# Shaping a minibinder for a DUF924 protein

A phenylalanine sits at the end of a short helix in this target, a DUF924 domain-containing protein, with a tryptophan on one side and two arginines on the other. Facing this mix of grease and charge is a minibinder of 73 residues, with three helices and a C-terminal tail. All structures and outcomes here are computed predictions, and none has been measured in an experiment.

Target sequence: MTHSHDHEEVLSFWFDTLTPGQWFRRDDALDETIATRFGALLDAARRGELCHWRDSDRGRLAEVIVIDQFSRNVYRGDPRAFSHDAQALVLAQEAVRLGCDHRLSLTQRPFLYMPWMHSESLIIHQEAIRLFAQPGLERHLDVEHRHRAILERFGRYPHRNDALGRDSTSEERTFLTTPGSSF

Starting binder: SKIEKIINKLIKKLEKGEVSEEDMEIIMYIMWNHVLMGLDKDNPVSDELKDKFTKALEEYLHKNKVTNYRVFQ

In silico complex, binder last:
Amino acid sequence: MTHSHDHEEVLSFWFDTLTPGQWFRRDDALDETIATRFGALLDAARRGELCHWRDSDRGRLAEVIVIDQFSRNVYRGDPRAFSHDAQALVLAQEAVRLGCDHRLSLTQRPFLYMPWMHSESLIIHQEAIRLFAQPGLERHLDVEHRHRAILERFGRYPHRNDALGRDSTSEERTFLTTPGSSF
Amino acid sequence: SKIEKIINKLIKKLEKGEVSEEDMEIIMYIMWNHVLMGLDKDNPVSDELKDKFTKALEEYLHKNKVTNYRVFQ
């Protein structure tokens, strides 16, 4: 009935157990660990069953991380890595509307804002620019500008084409040969 | 600074393509804590060096077809 994990277990795992290298690395062993330990939780989150986590700022962040980040670990190379990005975005938008980000640590905020950066919508990226334009996130704002520039040029993220089964255009294939095209 | 000396050494490793798994963990730690977040106010990193480090990392990952690290997803 209730899930075996609470939101503090998710946050401890993500921020205390994992290192930055593990956040950004494809690591099959880590992916399997997340799938085994948190797979049922991810399924529940994707069905919207974690509404009680929204009773606190930290619970709201954890729900966003589960949907936005664990999906990418569990479904790497599969469209399901991205299929619930809009759900994570809407949850994060509500959290920001309620001032949740101001009560989170500066280290936690980029992960609450990540669903904006993950969006392929230029309208959403207008808001992302404003969110990252704050003291302490100057370099994240630089990263956001680079993401937005790709969308201005191609209308989508070409580095996702293989996982989504999308045929790359010749211009996208040329772009993908350049350093930093996939981040 | 002490961190800037480490970054310059890592840039050389990236440019030579001589990067171990341990080196990559250190690179990502420094990228997050000293480049992205600026968490060590006593050991600041210049914007010029941050850019050089980021570029060297991106070029290394691309040139060596390293697909298991993505600086920002």

That phenylalanine is the target's F24. The binder's second helix lies against it, the third reaches target R139 and R146, and the tail forms backbone hydrogen bonds with the target. Each variant is compared with the working design, the best one so far.

## The second helix

What does M37→F do at a position where the binder's methionine rests against target L106 and H140?

Result: The variant is predicted to bind far more weakly, and the change is dropped. No reliable pose emerges, so contacts cannot explain the loss. A rigid ring may be harder to fit here than a flexible methionine.

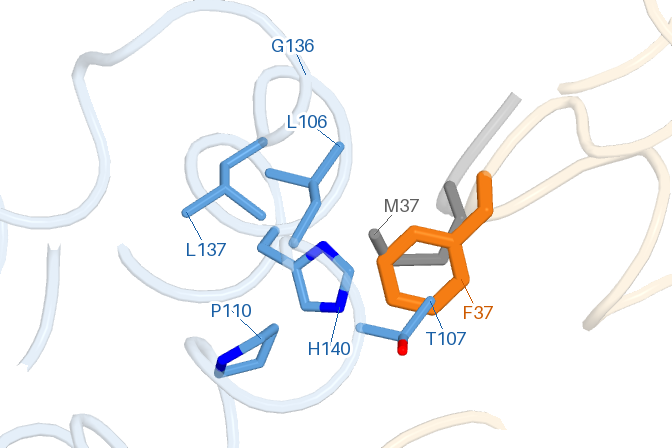
M37→F, with the old side chain in gray, the new one in orange and target residues including L106, L137 and H140 in blue. Dashes in these pictures mark polar contacts in a single prediction; the text counts only contacts that most of the models share.

Binder E25 forms a hydrogen bond with target T19 and a salt bridge with target R25. How does E25→S fare?

Result: It underperforms in silico, so glutamate stays. Serine makes no lasting contact with the target, probably because it has neither the reach nor the negative charge of glutamate.

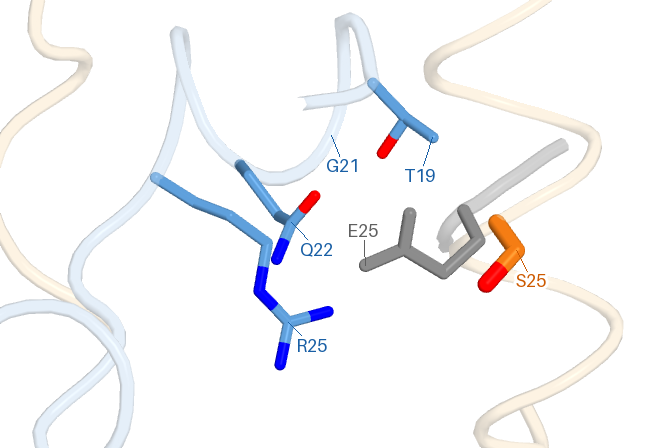
E25→S beside target T19, G21, Q22 and R25.

## The tail and the third helix

In the tail, F72 touches target V143. What happens when F72→Y adds a hydroxyl to the ring?

Result: Predicted binding is much weaker, and the working design is unchanged. The variant cannot be placed with confidence. One possible reason is the cost of burying a hydroxyl without a hydrogen-bonding partner.

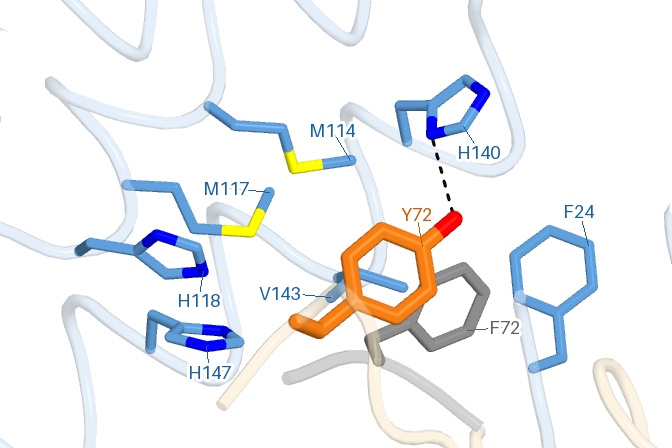
F72→Y among target residues including F24, H140, V143 and H147.

Binder R70 pairs its backbone with that of target F24 and leans on target F183. Does R70→K, which keeps the charge, make a difference?

Result: The lysine variant is predicted to bind worse and is set aside. The backbone bond survives, but the residue now touches target S182 instead of F183. Binder F72 gains target H140, while binder E58 and E59 lose their hold on the target's P179–G180 loop. Arginine's broad, flat end may seat the tail better.

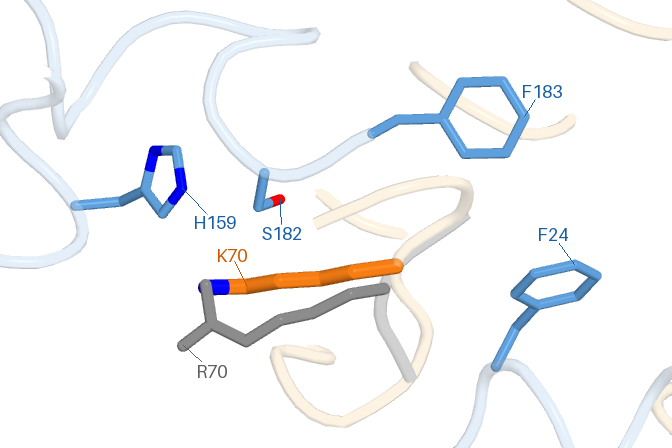
R70→K near target F24, H159, S182 and F183.

On the third helix, H62 hydrogen-bonds to the backbone of target T177 and lies along T177, T178 and P179. What follows from H62→F?

Result: Predicted binding is about the same, and histidine is retained. Phenylalanine touches the same residues without the hydrogen bond, and packing shifts a little elsewhere. That bond appears dispensable when a ring still fills the space.

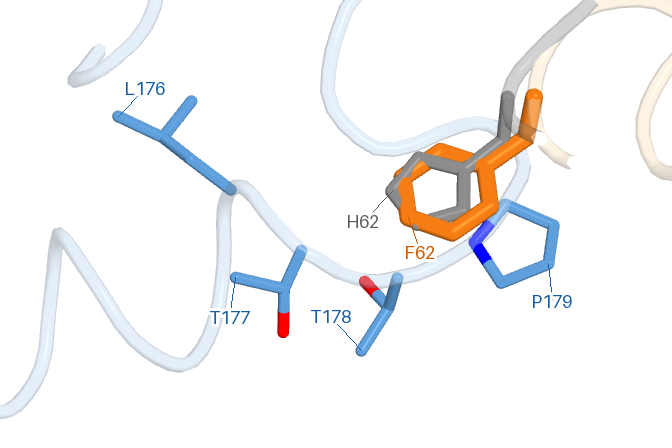
H62→F alongside target L176, T177, T178 and P179.

The binder's last residue, Q73, uses its backbone to hydrogen-bond with target H118. What is the effect of Q73→L?

Result: This variant is predicted to bind more tightly and becomes the working design. Leucine nestles against target W23, F24, F111 and M114, a hydrophobic pocket that likely suits it better than polar glutamine. Binder F72 also picks up target R146. Binder E58 and E59 lose the same loop contacts as with R70→K, which suggests those contacts are not essential.

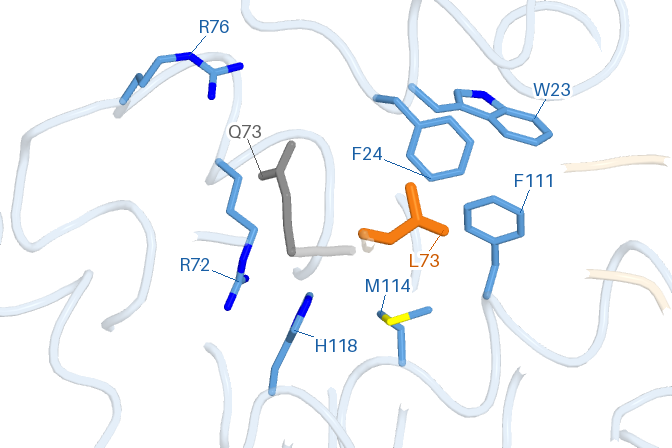
Q73→L with target residues including W23, F24, F111, M114 and H118.

## Around the target's arginines and F24

V35, on the binder's second helix, only grazes target R139. What comes of placing an acid there with V35→E?

Result: The variant is predicted to bind far worse and is discarded. Glutamate finds no stable partner, despite the nearby arginine. Binder W32 leaves target P20, W23 and P110, binder M31 and W32 now meet target R139, and binder H34 meets target L106. The helix seems to have shifted, pulling its tryptophan out of place.

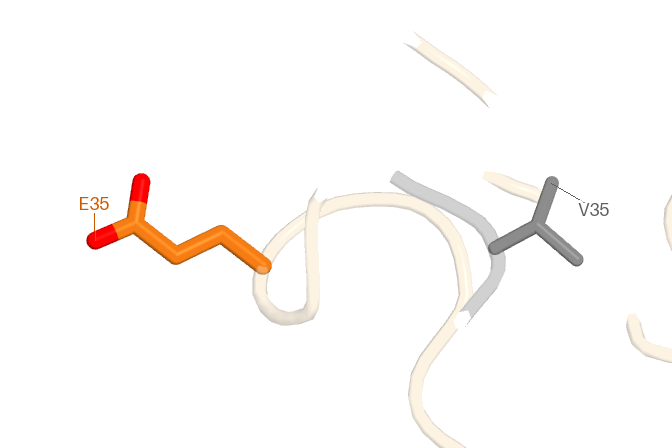
V35→E, with the old binder laid onto the new pose and no target residue close enough to draw.

Binder N68 lies against target R26, and their backbones share a hydrogen bond. How does the similarly shaped but charged replacement N68→D compare?

Result: It is predicted to bind more weakly, so asparagine remains. Aspartate keeps the contacts with R26, but target R25 loses its salt bridge to binder E25 and its hydrogen bond to binder Y69. Binder F72 also parts from target R146. The added charge may disturb the polar network around R25.

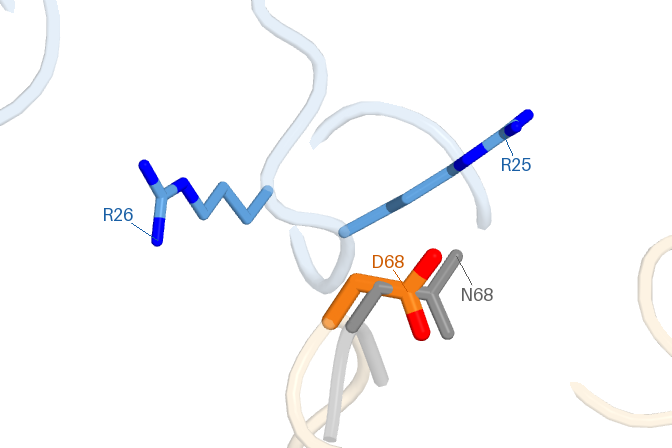
N68→D next to target R25 and R26.

M31, on the binder's second helix, has no consistent contact with the target. What does M31→Y do?

Result: Tyrosine outperforms methionine in silico and is carried forward. It reaches target F24, already contacted by binder M28, W32 and L73. Covering more of that aromatic ring is the likely benefit.

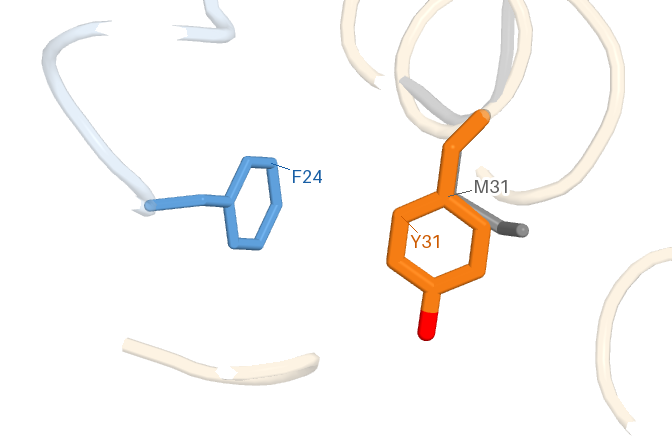
M31→Y beside target F24.

Binder Y69 both rests on target R25 and hydrogen-bonds to it. What happens with the smaller ring of Y69→H?

Result: The variant underperforms by a wide margin in silico, and tyrosine stays. Its pose is too uncertain to interpret, though histidine may be too short to reproduce tyrosine's hold on the arginine.

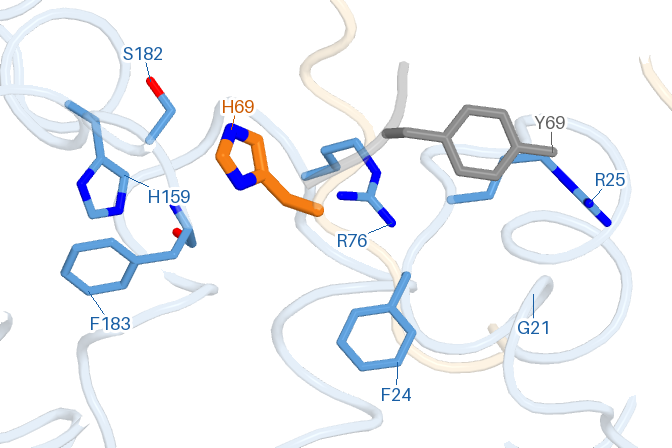
Y69→H laid onto the earlier design's pose, with target residues including F24, R25 and F183.

On the third helix, D51 forms a salt bridge with target R139. Does lengthening it by one carbon, D51→E, matter?

Result: Binding is predicted to be weaker, and the change is not kept. Glutamate merely brushes R139, and the salt bridge is gone. With the charge unchanged, geometry is the probable cause.

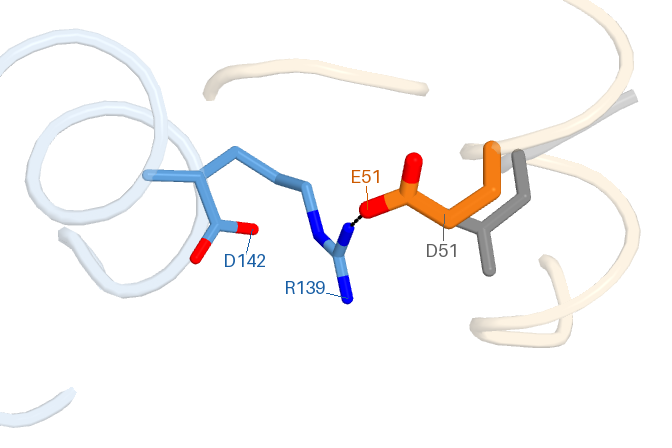
D51→E near target R139 and D142.

## The tail's hydrophobic seat and the first two helices

Binder L14, on the first helix, has no regular target contact, while F72 now sits against target V143, H147 and F183. How does L14→M/F72→M fare?

Result: The pair is predicted to bind better, and both changes enter the working design. M14 stays clear of the target, while M72 keeps the ring's partners and adds target R146. Binder L36 gains target H140 and binder M37 gains target T107, although binder H62 loses its packing against target T177 and T178. A flexible chain may fit better at position 72, but neither change can be credited alone.

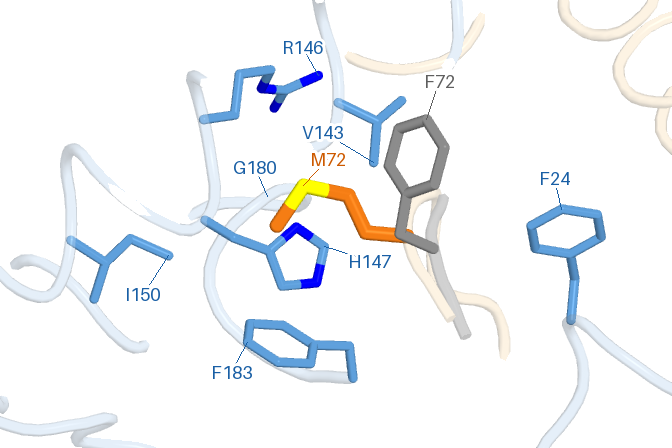
F72→M among target residues including V143, R146, H147 and F183.

Binder M37 now touches target L106, T107, L137 and H140, and M72 touches target V143, R146, H147 and F183. What if both become aromatic, with M37→F/M72→F?

Result: This variant is predicted to bind worse, so both methionines stay. Each ring keeps the existing partners, with F37 adding target P110 and F72 adding target G180. Phenylalanine can therefore be accommodated at position 37 in this setting. The contacts do not explain the decline, and either change could be responsible.

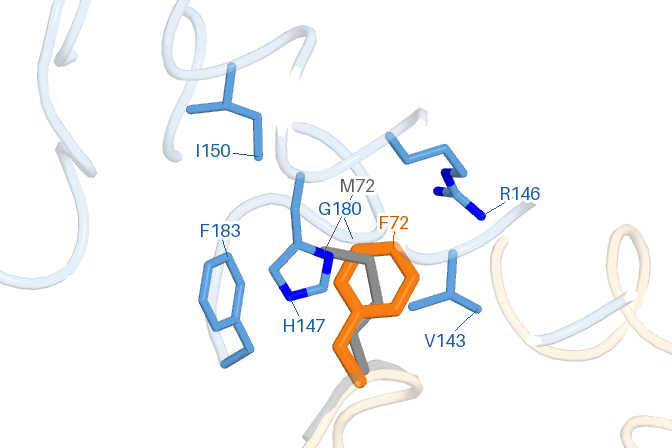
M72→F with target residues including V143, R146, H147, G180 and F183.

Binder Y29 lies against target P20. What does the larger ring of Y29→W do?

Result: The two designs perform about equally in silico, and tyrosine is retained. Tryptophan still touches only P20, so its extra surface probably has little to cover. Elsewhere, packing gained by binder W32 and H62 comes with packing lost by binder M37.

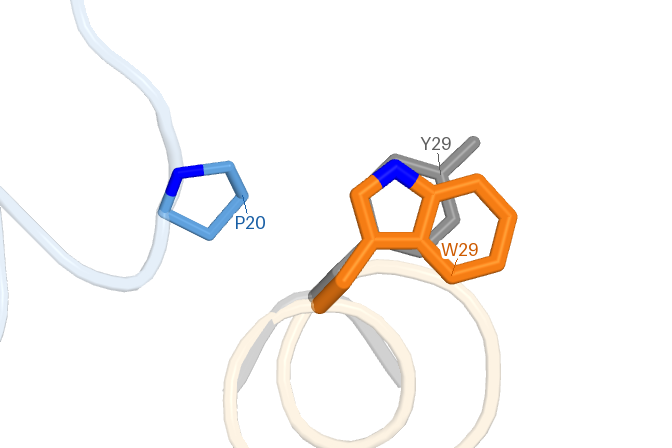
Y29→W beside target P20.

I7, on the binder's first helix, makes no sustained contact with the target. What is the effect of trimming one carbon with I7→V?

Result: The variant is predicted to bind much more weakly and is dropped. Valine does not engage the target either, so the interface contacts offer no explanation. Isoleucine may support the packing of the binder's own helices.

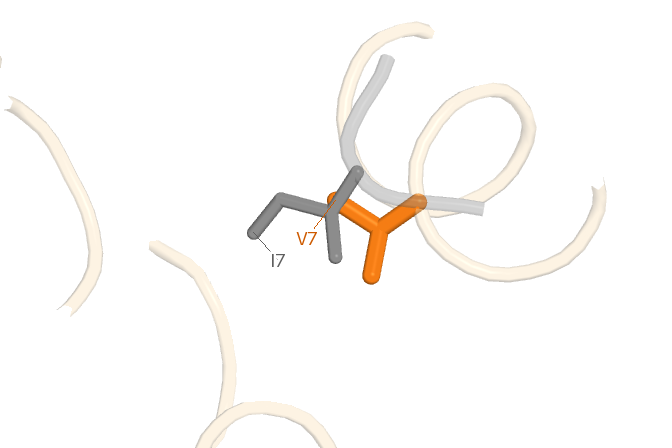
I7→V, with no target residue near enough to draw.

Binder V35 skims target R139, while M72 lies among target V143, R146, H147 and F183. What happens with V35→L/M72→K?

Result: It is predicted to bind far worse, and the working design stands. No dependable pose is found. Lysine would bring positive charge into a partly hydrophobic site beside target R146, and leucine might crowd the second helix, but their effects cannot be separated.

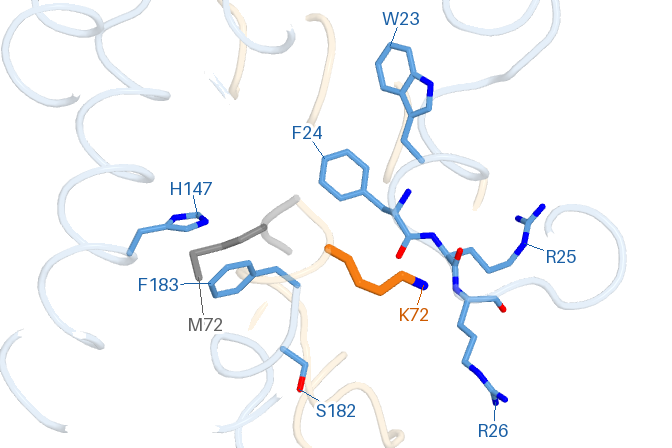
M72→K laid onto the earlier design's pose, with target residues including F24, H147 and F183.

## The whole interface

The best design carries L14→M/M31→Y/F72→M/Q73→L. It is predicted to bind far better than the starting binder, and its interface is modelled with confidence.

Final binder: SKIEKIINKLIKKMEKGEVSEEDMEIIMYIYWNHVLMGLDKDNPVSDELKDKFTKALEEYLHKNKVTNYRVML

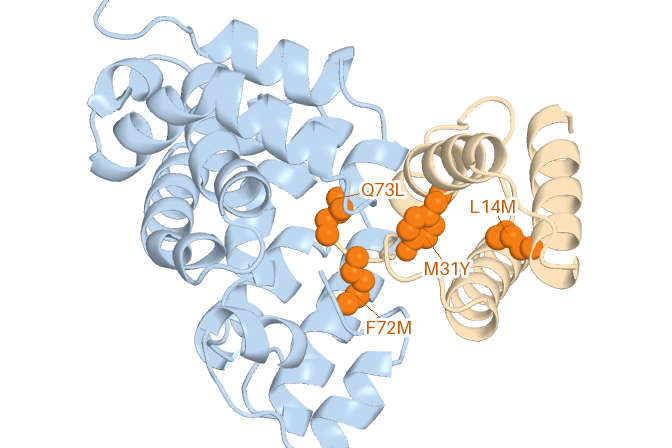
The final complex, with the target in pale blue, the binder in pale orange and the side chains that differ from the start as orange spheres.

The predictions favor a binder that surrounds target F24 and its neighbors with hydrophobic side chains. M28, Y31 and W32 do this from the second helix, and L73 fills the pocket lined by target W23, F24, F111 and M114. Methionine is the preferred residue tried at binder position 37, against target L106 and H140. It also appears to suit position 72, against target V143 and H147, although that evidence comes from paired changes.

Around this center, the predictions favor precisely fitted polar partners: binder E25 and Y69 for target R25, the short acid D51 for target R139, and neutral N68 and arginine at 70 where the tail pairs with the target's backbone. Binder positions 29 and 62 each tolerate another ring, without gain.

The models argue against tyrosine at binder position 72, new acids at 35 or 68 despite the arginines nearby, and trimming I7. Even swaps that preserve charge, at 51 and 70, weaken predicted binding, so length and shape deserve as much attention as charge.